Researcher: The target is the ribonuclease VapC from Alphaproteobacteria: MAGALLDTHALYWAVSGESRLSSQAVTVFGQSQTDGRLFISPISAWEMSLAAQKRVNALNFGNLSLEEWFSRARKQILFRPLPITQRIAIEAATVAKDTGHRDPADCYMIATARVRKIPVITRDAVILKIAASGYVSAIAC

The starting design is an 80-residue minibinder: MSIKFLLKILRRAVEERKITKEARYAIVLLEIQRKAAISSDLGAQRRYRDKVLGMTDPEEAYEFAKAFLKEAEEEYEKSQ

Folding the sequences together gives this model.
């Protein structure tokens, strides 16, 4: 049984935006959700919190706090958080070494996907480039 | 996920008379968003998914998709 990990942008767009997804992403998303294997990382809450703090181009949650936003998002999309375990944290450091990419959020996202052996649903060009070499599985969305 | 986007996927499949796996998942995701009882119940979602994916007869799948699209588009337009 597969599953998929939503990166932060994919999560936001799945809930909030009128973004278009690729044909493959729709299938993987639907299969993962109905299997109860659509996952997110706690790193996304951290990233969205930081994005909401920006003075320019702050991420918009309407009149909702981030906690309220996540509560509503769960009612729209059945997703499950995957905790950041010690194994995932160690793997994230290995990802940084192996790829030369040191963005902590991306390293933790890639590490989670590698440890759990699931693809990342993403539009992030850096993650997609790393995936092109076979290092992590990714679904462009 | 955008109802408008999912309807576009389904409409194309119906026009082409080819109800692909993508189109079937578009139906499933639309139903989850349209029916509150399904959106909160993984078992119900799985049963509906199995119904839609289990239509192995292409003509049955096409007629189901066409009828579903008509109903879903009417509901969407009323909500605008």
């Amino acid at each position: 049984m597969a599953g998929a990990l939503l990166d932060t942008h994919a999560l936001y767009w799945a809930v909030s935006g009128e973004s278009r997804l690729s044909s493959q992403a729709v299938t993987v998303f639907g299969q993962s959700q109905t299997d109860g294997r659509l996952f997110i990382s706690p790193i996304s809450a951290w990233e969205m919190s930081l994005a909401a703090q920006k003075r320019v181009n702050a991420l918009n949650f309407g009149n909702l706090s981030l906690e309220e936003w996540f509560s509503r998002a769960r009612k729209q999309i059945l997703f499950r958080p995957l905790p950041i375990t010690q194994r995932i944290a160690i793997e994230a450091a290995t990802v940084a070494k192996d790829t030369g990419h040191r963005d902590p959020a991306d390293c933790y996202m890639i590490a989670t996907a590698r440890v759990r052996k699931i693809p990342v649903i993403t539009r992030d060009a850096v993650i997609l480039k790393i995936a092109a070499s076979g290092y992590v599985s990714a679904i462009a969305c | 996920m955008s109802i408008k986007f999912l309807l576009k996927i389904l409409r194309r499949a119906v026009e082409e008379r080819k109800i692909t796996k993508e189109a079937r998942y578009a139906i499933v995701l639309l139903e989850i968003q349209r029916k509150a009882a399904i959106s909160s119940d993984l078992g119900a979602q799985r049963r509906y998914r199995d119904k839609v994916l289990g239509m192995t007869d292409p003509e049955e799948a096409y007629e189901f998709a066409k009828a579903f699209l008509k109903e879903a588009e009417e509901e969407y337009e009323k909500s605008q």

How does it sit?

Modeller: All structures and outcomes here are predicted rather than measured, and real binding may differ. The binder's M1 and F5 lie around target L21. Its helix 2 runs along a target helix from S23 to Q31, and its helix 4 meets that helix's end at T34 and D35.

Researcher: Binder E22 rests against target S23 and V26, while binder Q45 grazes target Q33, T34 and L78. How is predicted binding affected by E22F/Q45Y?

Modeller: Very negatively. The binder has no reliable placement. The aromatic rings may be too bulky, but neither change can be blamed alone.

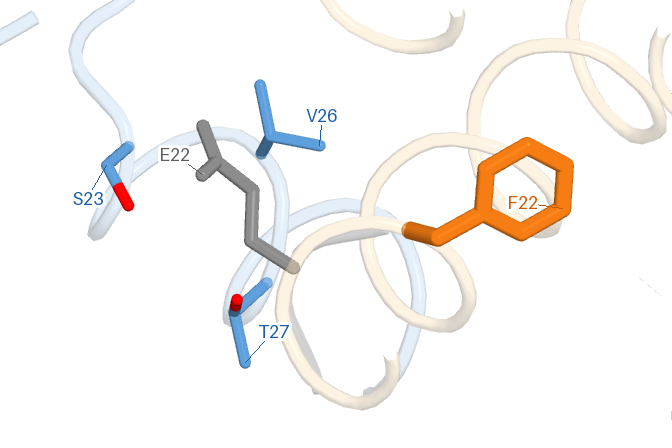
E22F overlaid on the earlier pose near target S23, V26 and T27, with the old side chain gray, the new one orange and target residues blue. Each close-up shows one of several predicted models, with close polar atoms joined by dashes; the text counts only contacts that most of the models share.

Researcher: Binder L29 lies against target F29 and G30, and binder E22 against target S23 and V26. Is E22Q/L29H expected to enhance or reduce affinity?

Modeller: It is expected to reduce it greatly, and no dependable pose emerges. Polar histidine may suit that nonpolar patch poorly, though losing E22's charge could also matter.

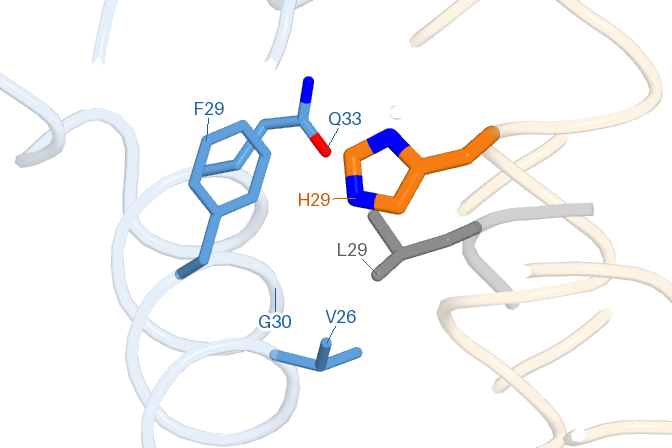
L29H beside target V26, F29, G30 and Q33.

Researcher: Binder Y25 covers target T27, G30 and Q31. Binder R49 hydrogen-bonds to target T34 and forms a salt bridge with D35. What's the binding verdict on Y25F/R49T?

Modeller: Unfavorable: much weaker predicted binding, with the pose uncertain. Short, neutral threonine cannot make that salt bridge, a plausible cause, although the tyrosine hydroxyl disappears too.

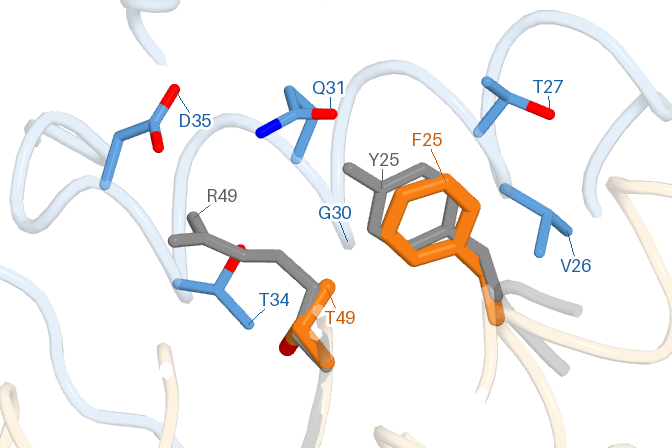
Y25F/R49T with target T27, G30, Q31, T34 and D35.

Researcher: Binder S39, in helix 3, skims target K75 and L78, and Y25 still covers target T27, G30 and Q31. If Y25M/S39A were the only difference, would binding remain the same?

Modeller: No, it is predicted to increase, and this becomes the working design. M25 keeps the tyrosine's contacts and adds target V26, while A39 makes no lasting contact. Flexible methionine may fit the helix surface better, though its effect isn't isolated.

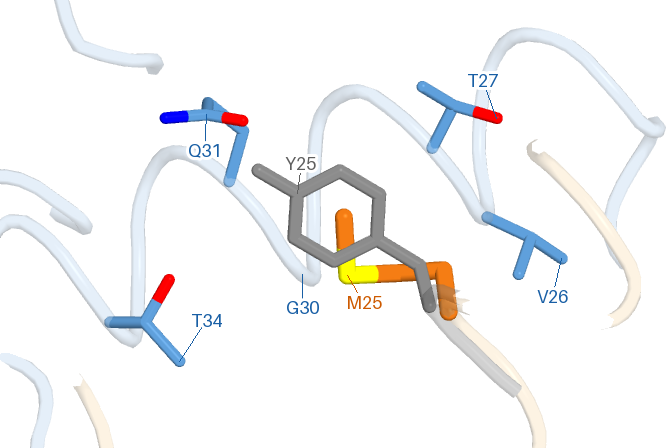
Y25M among target V26, T27, G30, Q31 and T34.

Researcher: Binder F5, in helix 1, nestles against target S19, R20, L21 and V26. Binder R46 hydrogen-bonds to the backbone of target D35. What does F5I/R46T do to binding?

Modeller: Predicted binding falls steeply, and the binder cannot be placed with confidence. Both replacements are shorter, so they may fail to reach their partners at opposite ends of the interface.

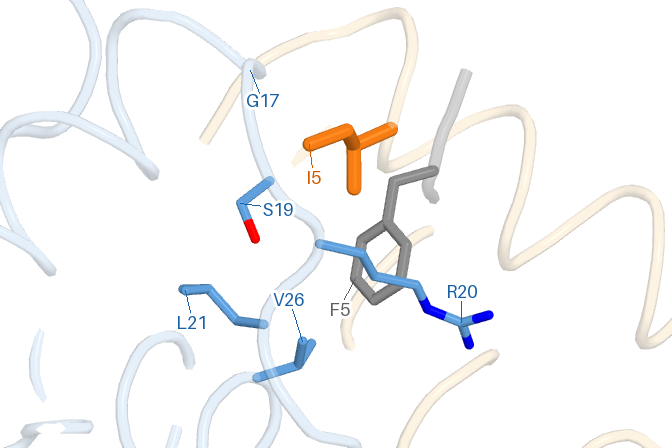
F5I near target S19, R20, L21 and V26.

Researcher: With R46 holding that same backbone and binder L53 just brushing target Q31, should R46N/L53Y raise or lower affinity?

Modeller: It is expected to lower it sharply, again without a trustworthy pose. Asparagine, like threonine, lacks arginine's reach and charge, which may matter beside an aspartate. The added tyrosine could also contribute.

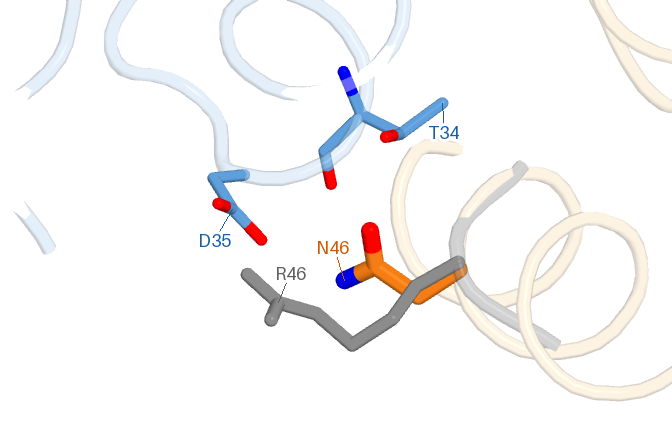
R46N overlaid on the earlier pose, beside target T34 and D35.

Researcher: Binder I9 lightly touches target V26, and binder L42 sits against target T34, D35 and G36. What's the verdict on I9F/L42H?

Modeller: Unfavorable: far weaker modelled binding. F9 meets target S23, while H42 hydrogen-bonds to target Q33's backbone and touches G36 and L78. However, binder F5 loses target R20 and binder E22 loses target V26, so the new contacts may come at the cost of the overall fit.

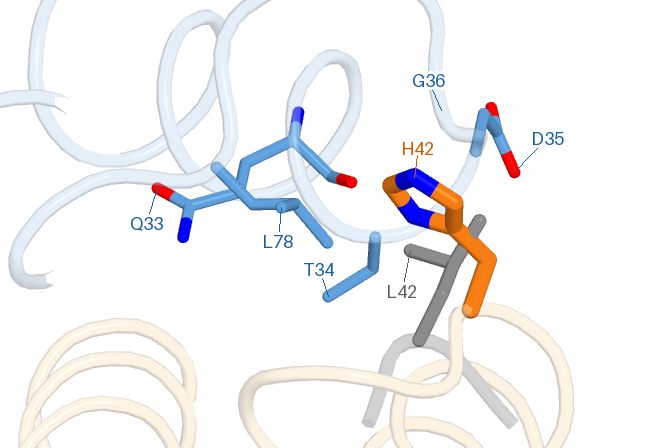
L42H with target Q33, T34, D35, G36 and L78.

Researcher: L42 still leans on target T34, D35 and G36, and its neighbor G43 has no stable contact. Would binding be unchanged with L42K/G43K?

Modeller: No, it is predicted to decrease. K42 only grazes target Q33, T34 and G36, and K43 finds no steady partner. Lysine probably fills this spot less snugly than leucine, and neither new charge pairs with target D35.

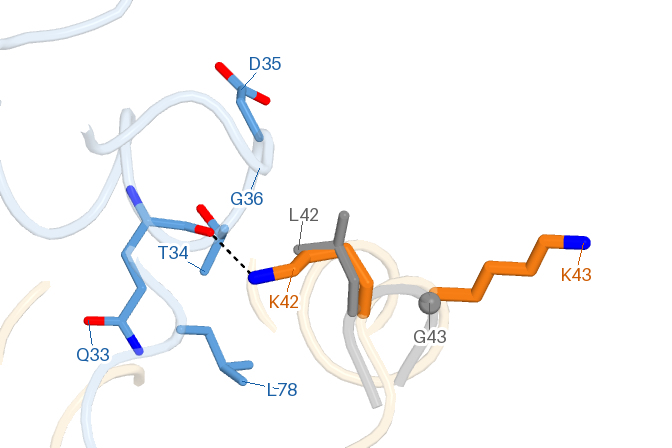
L42K/G43K near target Q33, T34, D35, G36 and L78.

Researcher: Binder F5 contacts target S19, R20, L21 and V26, whereas L53 scarcely reaches target Q31. How is binding affected by F5Y/L53M?

Modeller: Very positively, in the prediction, and both changes enter the working design. Y5 stays against target R20 and hydrogen-bonds to the backbone of target L21, while M53 has no persistent contact. The backbone bond to target A14 passes from binder M1 to S2, and R46 loses its bond to target D35. Tyrosine's hydroxyl plausibly anchors the ring at the target loop, though the pair shares the credit.

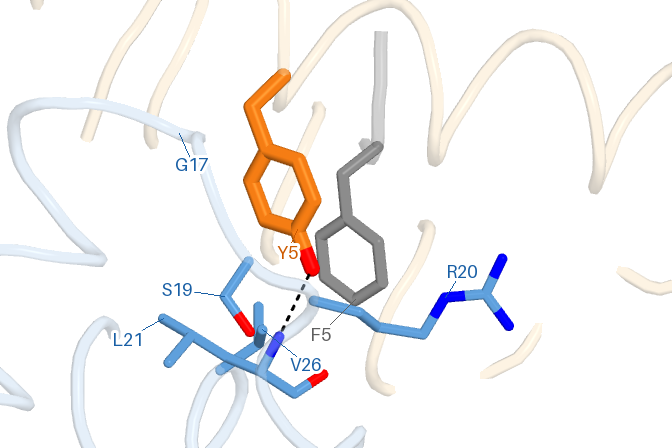
F5Y beside target G17, S19, R20, L21 and V26.

Researcher: Binder M25 spans target V26, T27, G30 and Q31. Binder R49 touches target Q31, hydrogen-bonds to T34 and pairs with D35. Is M25Y/R49E expected to be affinity-enhancing or affinity-reducing?

Modeller: Expected to be strongly reducing. Y25 misses target V26. E49 keeps a hydrogen bond to target T34 but puts a negative charge beside D35, so repulsion replacing attraction is a likely contributor.

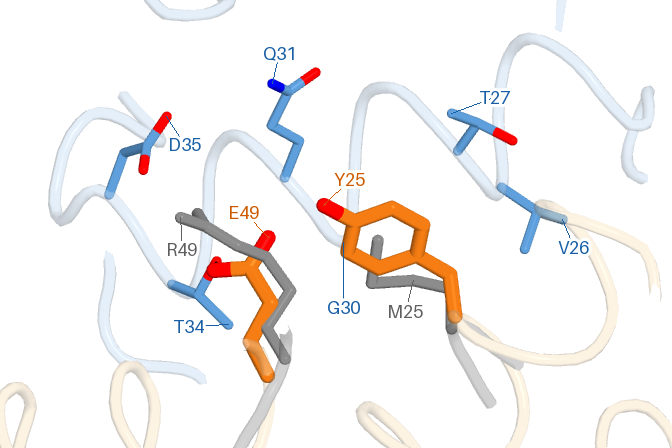
M25Y/R49E with target V26, T27, G30, Q31, T34 and D35.

Researcher: Binder Y5 engages target R20 and the L21 backbone, and binder K21 faintly contacts target T27. What's the binding verdict on Y5R/K21Q?

Modeller: Unfavorable: computed binding is much weaker. Binder Q21 remains marginal. R5 touches target R20 but lacks the backbone bond, and binder I9 and M25 lose target V26 and Q31, respectively. Losing the ring and its hydrogen bond may explain the drop.

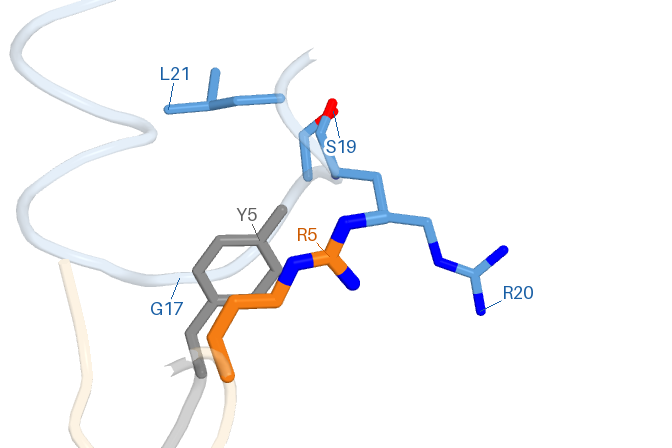
Y5R near target G17, S19, R20 and L21.

Researcher: Binder K21 only skims target T27, as binder Q45 does target Q33 and T34. If K21E/Q45R were the only difference from the working design, would binding stay the same?

Modeller: No, it is expected to increase, and both changes are carried forward. E21 settles against target T27. R45 hydrogen-bonds to target Q33's backbone and lies along T34 and L78. Binder R46 regains its backbone bond to target D35 and adds a salt bridge. A better-secured helix 4 may outweigh the contacts that binder I9 and M25 lose, though E21 could help too.

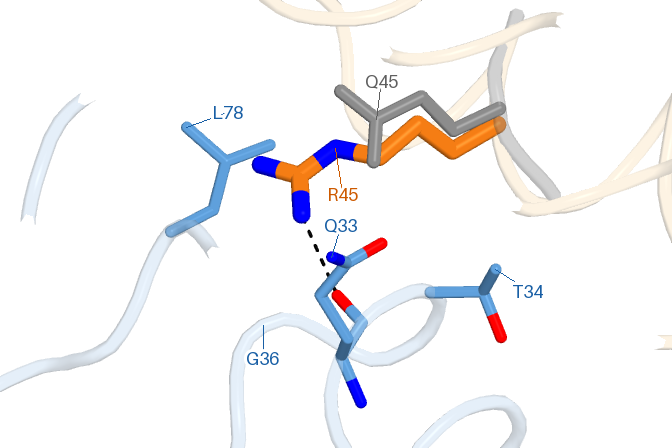
Q45R with target Q33, T34, G36 and L78.

Researcher: Binder L42 now only brushes target T34, D35 and G36, and binder K51 has no regular partner on the target. How does binding respond to L42V/K51Y?

Modeller: Very negatively, as modelled. V42 touches target D35 and Y51 stays unengaged, while R46 loses its backbone bond and R49 loses target Q31. Valine branches close to the backbone and may unsettle helix 4, but the tyrosine cannot be cleared.

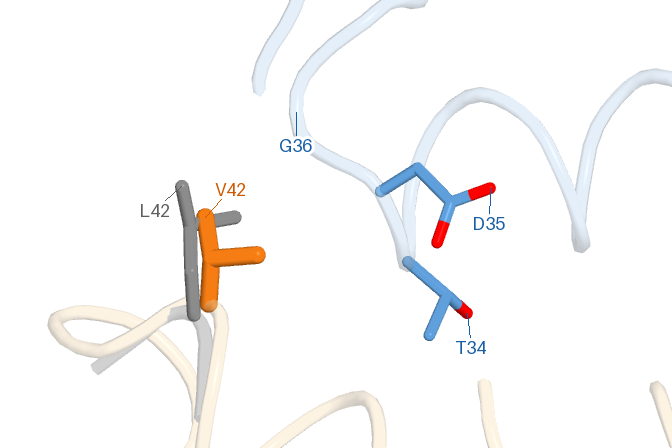
L42V beside target T34, D35 and G36.

Researcher: Binder I9 grazes target V26, and M25 rests on target V26 and G30. Should I9V/M25V strengthen or weaken affinity?

Modeller: It is expected to weaken it greatly. V9 has no steady contact, while V25 keeps methionine's partners. Farther away, R49 loses target Q31 and its hydrogen bond to T34. Shorter side chains may shift how the binder sits, but the local contacts hardly explain so large a loss.

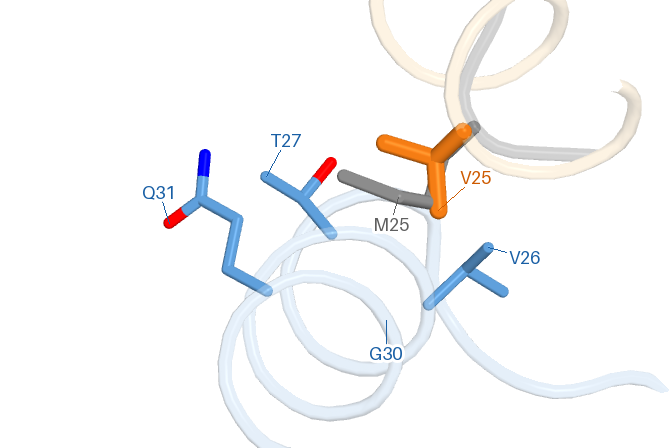
M25V near target V26, T27, G30 and Q31.

Researcher: Binder L29 covers target F29 and G30, while R46 holds target D35 by backbone bond and salt bridge. What's the verdict on L29V/R46A?

Modeller: Unfavorable: weaker predicted binding. V29 retains only target F29, A46 just reaches target T34, and R49 loses its hydrogen bond there. Both the reduced nonpolar cover and the missing polar links probably count.

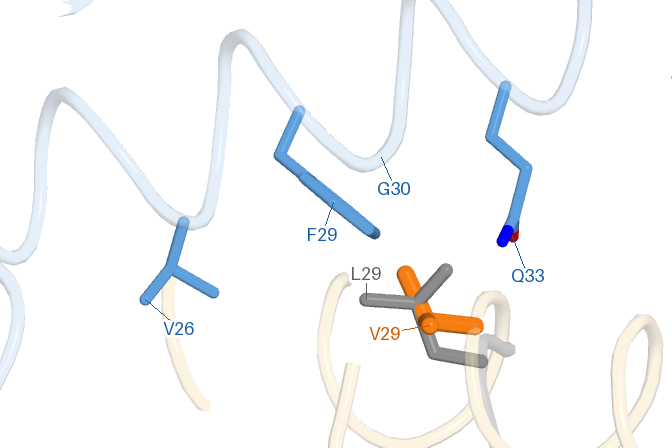
L29V with target V26, F29, G30 and Q33.

Researcher: Binder I32 is in faint contact with target Q33, T34 and L78, and E75, in binder helix 5, has no stable contact. Would binding remain the same with I32V/E75D?

Modeller: Yes, it is predicted to stay about the same, and the working design is kept. V32 still skims target Q33 and L78, and D75 remains unengaged. These conservative changes seem too peripheral to matter.

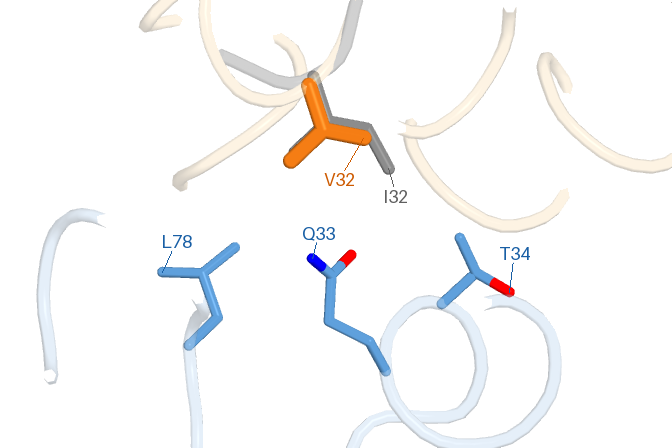
I32V beside target Q33, T34 and L78.

Researcher: Binder S2 shares a backbone hydrogen bond with target A14, and M25 lies against target V26 and G30. How is binding affected by S2Y/M25L?

Modeller: Negatively, by a wide predicted margin, with no reliable pose. Tyrosine may crowd the binder's N-terminal loop, or branched leucine may fit worse than methionine. This step cannot separate them.

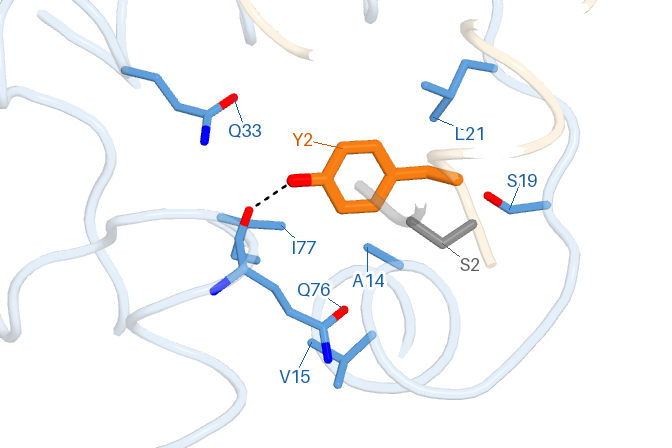
S2Y near target A14, V15, L21, Q76 and I77.

Researcher: Which design is best overall?

Modeller: The one carrying F5Y/K21E/Y25M/S39A/Q45R/L53M, with a confidently modelled interface and far stronger predicted binding than the start: MSIKYLLKILRRAVEERKITEEARMAIVLLEIQRKAAIASDLGARRRYRDKVMGMTDPEEAYEFAKAFLKEAEEEYEKSQ

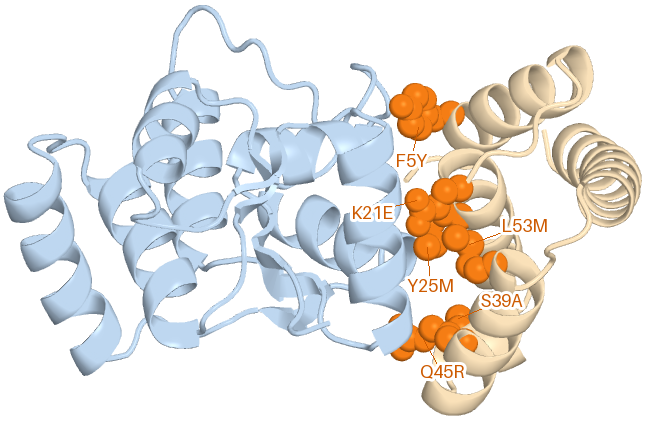
The whole final complex, with the target pale blue, the binder pale orange and side chains that differ from the start as orange spheres.

Researcher: What does this target want from a binder?

Modeller: The predictions favor a binder that holds the target helix along its length and at both ends. At one end, binder M1 and S2 make backbone bonds to target A14, and tyrosine at position 5 offers a ring to target R20 and a hydrogen bond to the L21 backbone. In the middle, flexible M25 and nonpolar L29 cover target V26, F29 and G30, while binder E21 and E22 rest against target T27 and S23. At the other end, arginines at 45, 46 and 49 supply reach and hydrogen bonds around target Q33, T34 and D35, with R46 and R49 also complementing the aspartate's charge.

The predictions disfavor negative charge beside target D35, short side chains at binder 46 or 49, and losing the ring at 5. Designs with valine, leucine or an aromatic at 25, added bulk at 2, or replacements for E22, L29 or L42 also fare worse. Because every step pairs its changes, each single-position preference remains an inference.